A minibinder for a retroviral-like aspartic protease from Caulobacteraceae

The surface we are covering belongs to a retroviral-like aspartic protease family protein from Caulobacteraceae. It is made mostly of strands, including those near both ends of the chain, and their neighboring loops. Our 68-residue binder lays two strands along it and brings two helices alongside. Every structure and binding effect here is inferred by computation, and none has been observed.

The target: MPHKKLRALIDTGAGGECIDDELARKLGLPITDEGEISGVGGKHRAYIYTARLWVPDLGRLLFQPFTGVKLLEAESWHSIILGRSFLRQHRLTYDGKTGEVQID

The starting binder: RRLIARNGRVVQLYLILWPEGYADRIQELQRRVREQGSPEAAAELERLFREWDEEVAAGPDWDDPYAQ

Computed backbone of the complex, before any changes:
């Protein structure tokens, strides 16, 4: 099964899940909708892609919409954001002494 | 099971790619369901997604360990 290993940010500040827009287009992910997102400088139109992501450490297969945003072009090291829509199904633990984040 | 991120809340995961031609077909079927309410397009989407889920579940690569 063809796949691509990606880096994802665990982001409590995001309401939903996002994928780098340029990457989604290059990989030919299906566009399921167009939406509006708020950011610095106001509102923007964004494509919404259907994607399937496998998270082996959690045994989770995500099959859902992802909002296309600028991540790699903006020099982010990650191409995926996992936001509160994902996180509310799990326990998130942040250890301030180590900086470690755990999801279970 | 659990997932641990040590630096910057960043983890590794896998994007499963669609076979060639599937993205265009899925997009067209989704459009027909959304714009026309086509029950035939909805059924075909469900069939395609089920077939794909079965192929992913049977694939050997998803049980491979990888480093964090």
């Amino acid at each position: 099964m063809p796949h691509k290993k990606l880096r994802a940010l665990i982001d409590t500040g995001a309401g939903g899940e996002c994928i780098d827009d340029e990457l989604a287009r290059k990989l030919g992910l299906p566009i399921t909708d167009e939406g509006e997102i708020s950011g610095v400088g106001g509102k923007h139109r964004a494509y919404i892609y259907t994607a399937r992501l496998w998270v082996p450490d959690l045994g989770r297969l995500l099959f859902q919409p992802f909002t296309g945003v600028k991540l790699l072009e903006a020099e982010s090291w990650h191409s995926i954001i996992l936001g509160r829509s994902f996180l509310r199904q799990h326990r998130l633990t942040y250890d301030g002494k180590t900086g470690e984040v755990q999801i279970d | 099971r659990r997932l641990i991120a040590r630096n910057g809340r960043v983890v590794q995961l896998y994007l499963i790619l669609w076979p060639e031609g599937y993205a265009d077909r899925i997009q067209e079927l989704q459009r027909r369901v959304r714009e026309q309410g086509s029950p035939e397009a909805a059924a075909e989407l469900e069939r395609l997604f089920r077939e794909w889920d079965e192929e992913v579940a049977a694939g050997p690569d998803w049980d491979d360990p990888y480093a964090q």

Each mutant is compared with the working design, the best so far, and substitutions always refer to the binder.

1. When R9G and L17V are modeled together, the complex is destabilized. The binder's R9 normally touches target L9 and V101, while its L17 meets P2, H3 and L27. The mutant cannot be placed reliably, so we cannot apportion the loss, and we keep the starting design.

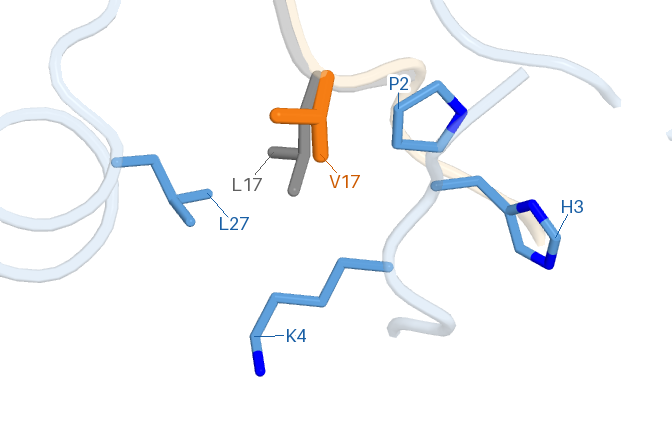
L17V near target P2, H3, K4 and L27, with the old side chain gray, the new one orange and the target's residues blue. The close-ups each come from a single predicted structure, whose polar contacts are dashed; the text goes by what most predictions agree on, which may be fewer bonds.

2. Between the working design and the I16L, Q30F mutant, the better predicted binder is the mutant. L16 keeps the backbone hydrogen bond to target R52 and trades contact with M1 for W54. F30 meets target T32, as the glutamine did. Better nonpolar packing may explain the gain, though neither substitution is isolated. Both go forward.

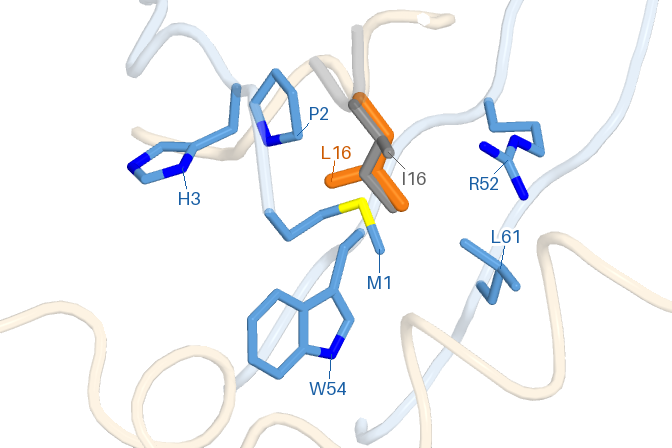
I16L with target M1, P2, H3, R52, W54 and L61.

3. We alter the binder by R2Q, and its predicted grip stays about the same. Glutamine preserves the hydrogen bonds to target D57 and Q102 and gives up contact with D104. The positive charge seems dispensable, but with nothing gained, R2 stays.

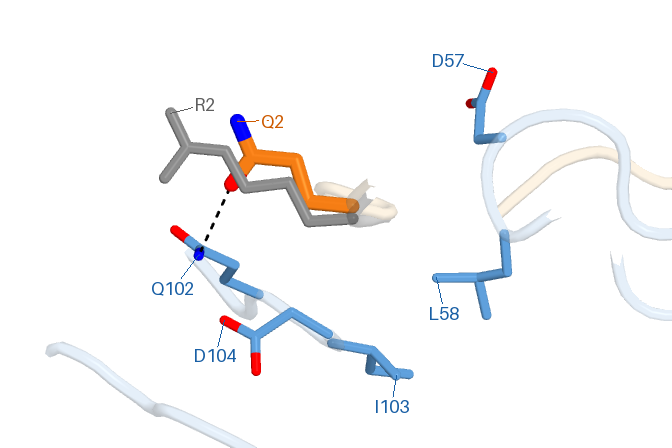
R2Q with target D57, L58, Q102, I103 and D104.

4. When D53Q is modeled, the complex is greatly stabilized. The aspartate's salt bridge with target R52 gives way to glutamine resting against L61, and the binder's F30 now reaches target T50 and F63. A neutral side chain probably suits the leucine and lets the helices settle more closely. Q53 joins the working design.

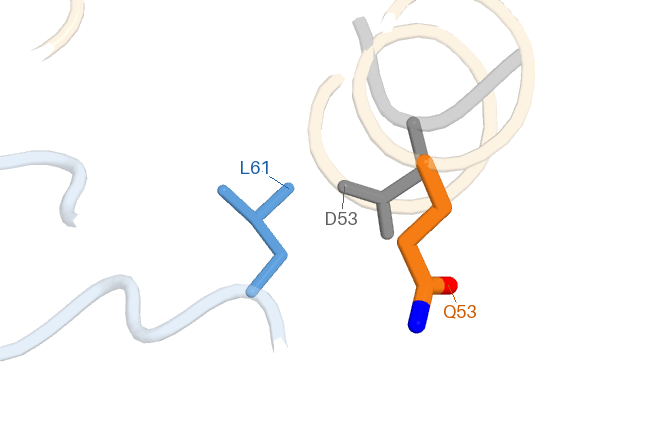
D53Q near target L61, with the old binder superimposed on the new pose.

5. Set against the I4T, L16I, L17M mutant, the working design is expected to bind better, and we retain it. I16 and M17 reproduce the old contacts, but the smaller T4 only grazes target E100 and Q102, which isoleucine lay against. That makes I4T a suspect, though not a proven one.

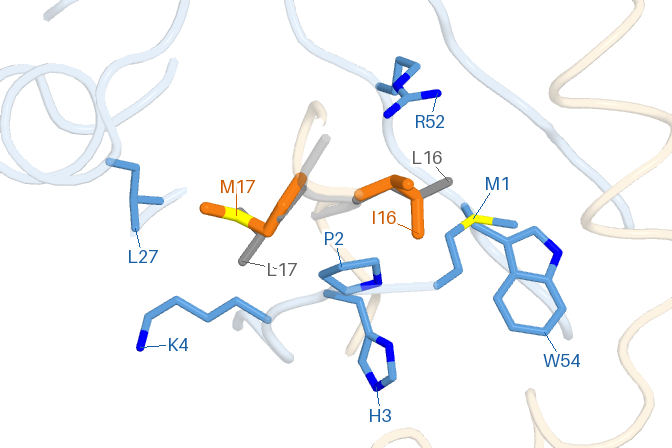
L17M and L16I with target M1, P2, H3, K4, L27, R52 and W54.

6. With W52R, the predicted grip loosens sharply. The binder's tryptophan lies against target R52 and F63, and an aromatic ring suits both. Arginine loses that packing and brings its positive charge close to the target's own R52, so repulsion likely adds to the cost. We keep W52.

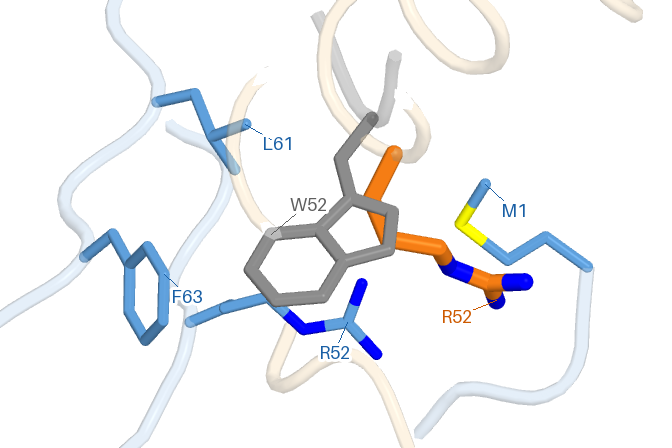
W52R with target M1, R52, L61 and F63.

7. Modeling Q53R leaves the complex far less stable. Glutamine sits against target L61, whereas arginine hardly reaches L61 or F63, and the binder's F30 loses target T50 and F63. Both charged residues have now fared much worse here than glutamine, suggesting a preference for neutrality. Q53 remains.

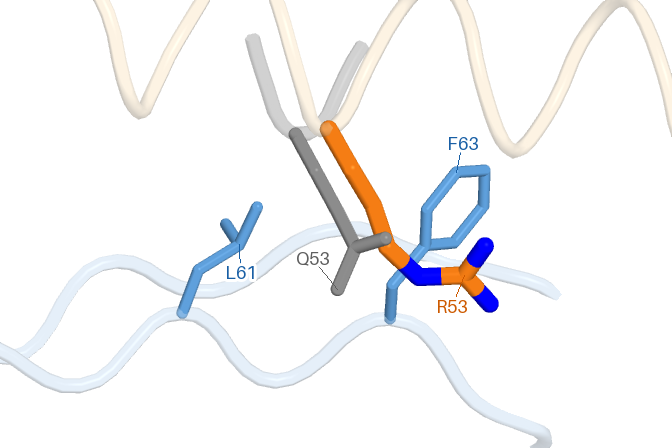
Q53R near target L61 and F63, with the old binder overlaid on the new pose.

8. Of the working design and the R1K, A5S, L13F mutant, neither is clearly the better predicted binder. K1 trades target G59 for D57, and S5 keeps the backbone bond to V101. F13 adds target L82 to leucine's hydrophobic contacts, but the binder's L3 loses target I103. Gains and losses may cancel, and we carry nothing forward.

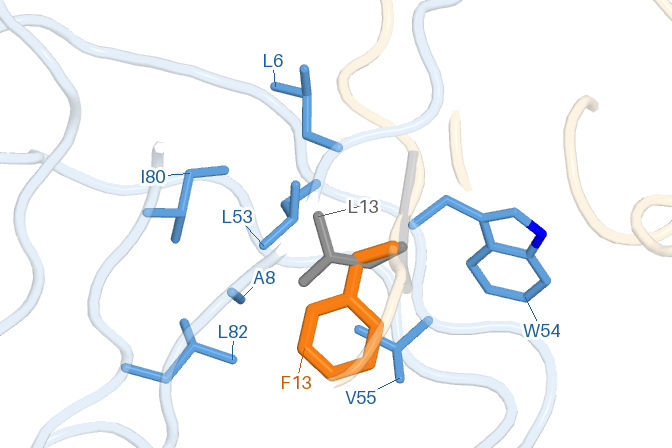
L13F with target L6, A8, L53, W54, V55, I80 and L82.

9. E55L loosens the binder's computed grip. Glutamate lies against target M1, which leucine only brushes, and the binder's F30 and L45 both lose target F63. Perhaps the helices shift, though the contacts do not show why. E55 stays.

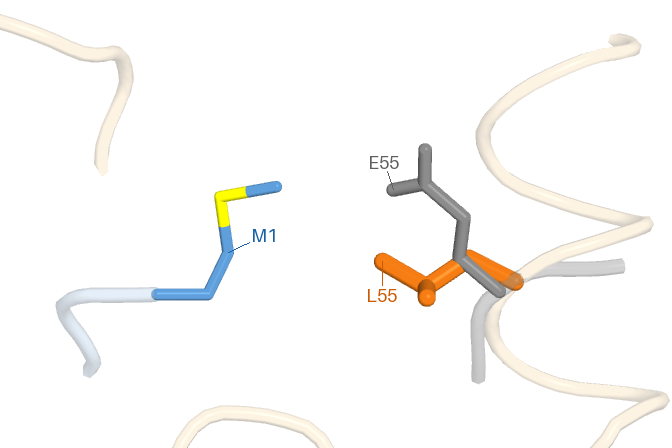
E55L beside target M1.

10. When A5F is modeled, the complex is destabilized. The ring adds packing against target V101 and I103, and alanine's backbone bond survives. But the binder's L3 loses target I103, and its R2 loses the backbone bond to D57. The extra bulk appears to displace its neighbors, so we keep alanine.

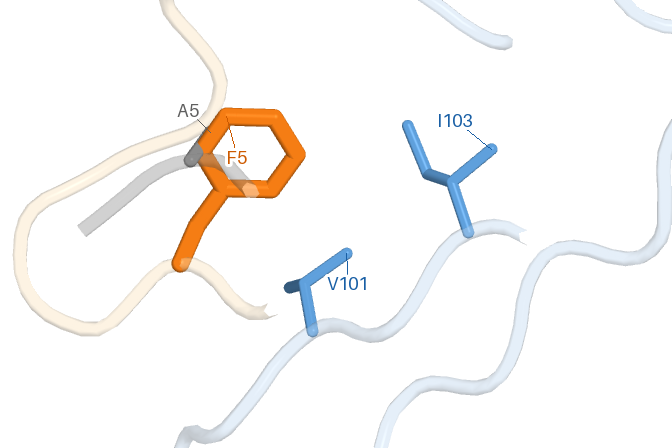
A5F with target V101 and I103.

11. Between the working design and the I26L, F30G, Q68F mutant, the predictions favor the working design by a wide margin, and it stands. L26 still meets target P30, and position 68 has no lasting contact either way. Glycine, however, gives up F30's contacts with target T32, T50 and F63 and tends to weaken helices, making it the likeliest cause.

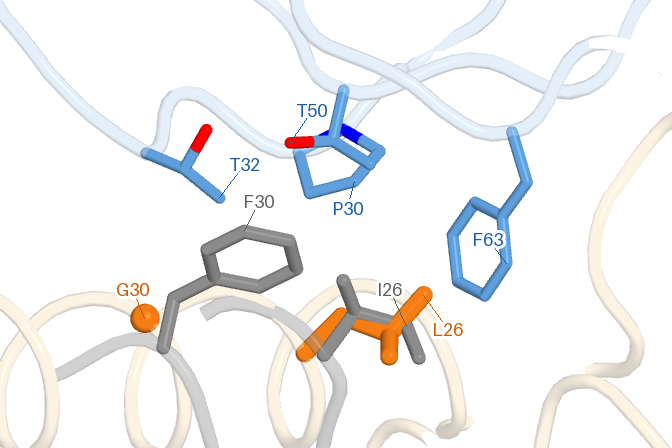
I26L and F30G with target P30, T32, T50 and F63.

12. Together, L3I, R6L and R9K greatly weaken the predicted grip. I3 loses leucine's hold on target D57, L58 and I103, and L6 forfeits the salt bridge with E100, while K9 keeps the backbone bond to I10. The binder's first strand seems to come loose, but we cannot blame one substitution. All are dropped.

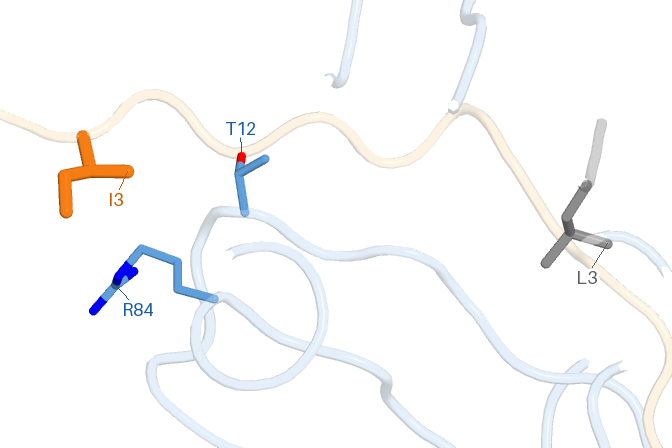
L3I with target T12 and R84, the old binder laid over the new pose.

13. With R2W, I4M and R9L modeled, the complex is about as stable as before. W2 takes over the contacts of the binder's L3 with target D57, L58 and I103. M4 moves from target E100 and Q102 to I10, V101 and I103, and L9 retains the backbone bond to I10. The strand appears to slide into an equally good register. The working design is unchanged.

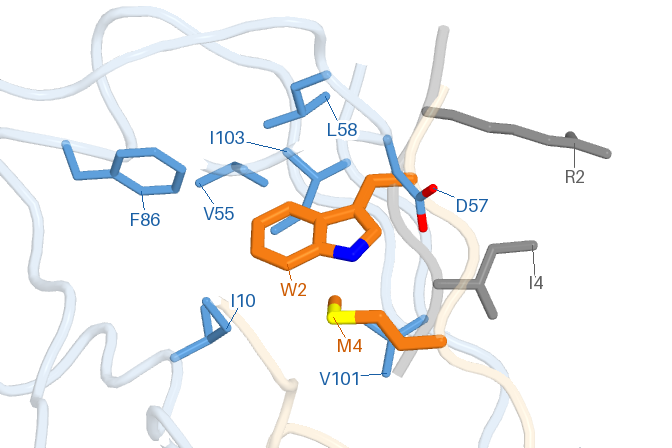
R2W and I4M with target I10, V55, D57, L58, F86, V101 and I103.

14. Compared with the L16I, W18R mutant, the working design is by far the better predicted binder, so we keep it. Its L16 touches target M1, R52 and W54, and its W18 touches P30 and R52. The mutant has no dependable placement. Since I16 has held these contacts before, we suspect the new arginine near target R52.

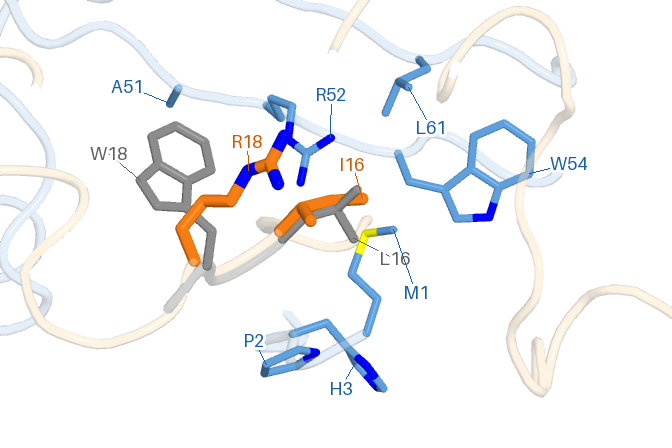
L16I and W18R with target M1, P2, H3, A51, R52, W54 and L61.

15. We alter the binder by W18F, and its predicted grip tightens. Phenylalanine meets target P30 and R52 just as tryptophan did. The smaller ring may fit more easily, but the contacts alone do not explain it. F18 goes forward.

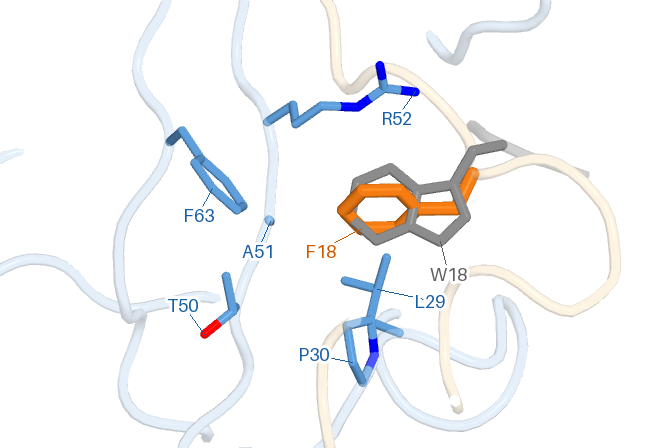
W18F with target L29, P30, T50, A51, R52 and F63.

16. When L17E, Q27R and F49R are modeled, the complex is stabilized. E17 keeps its hydrogen bonds to target P2 and R52 but sheds contact with H3, K4 and L27. R27 keeps target P30 and loses I31, while R49 keeps F63 and loses L61. Meanwhile, the binder's F18 gains target T50, A51 and F63. That closer seating may outweigh the losses, though no single substitution can take credit. We keep all three.

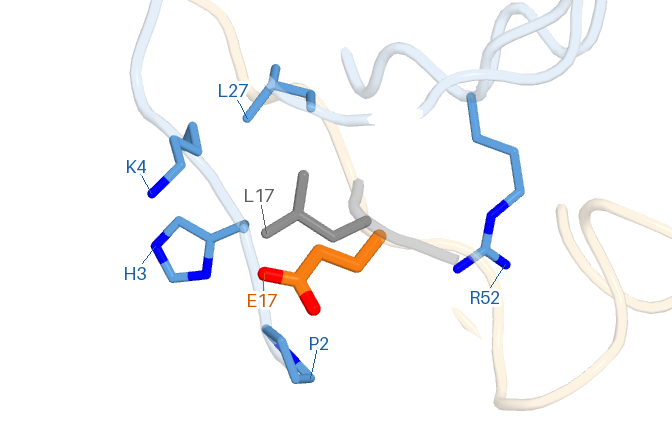
L17E with target P2, H3, K4, L27 and R52.

This brings us to our best design, which carries I16L, L17E, W18F, Q27R, Q30F, F49R and D53Q. It has a confidently modeled interface and is predicted to bind far better than the start.

The final binder: RRLIARNGRVVQLYLLEFPEGYADRIRELFRRVREQGSPEAAAELERLRREWQEEVAAGPDWDDPYAQ

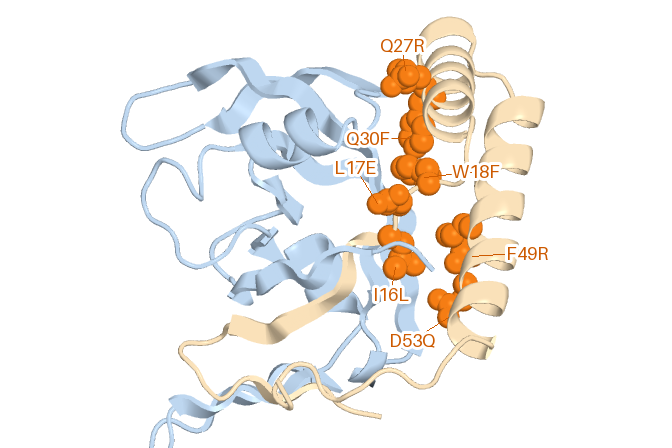
The whole final complex, with the target pale blue, the binder pale orange and side chains that differ from the start as orange spheres.

So what does this target want? The predictions favor backbone pairing, with binder positions 3 and 5 along target I103 and V101, and positions 11 to 17 along target P2 to A8, R52 and W54. They favor a hydrophobic side chain toward target L58 and I103, a small one at binder position 5, and retaining the binder's R6 opposite target E100.

Around target P30, T50, R52 and F63, they favor aromatic rings: phenylalanine at binder position 18, tryptophan at 52 and, less directly shown, phenylalanine at 30. Beside target L61, neutral glutamine at binder position 53 is preferred even to a salt bridge. The things to avoid are charge at binder position 53, arginine at 52 and probably 18, bulk at 5, leucine at 55 and probably glycine at 30.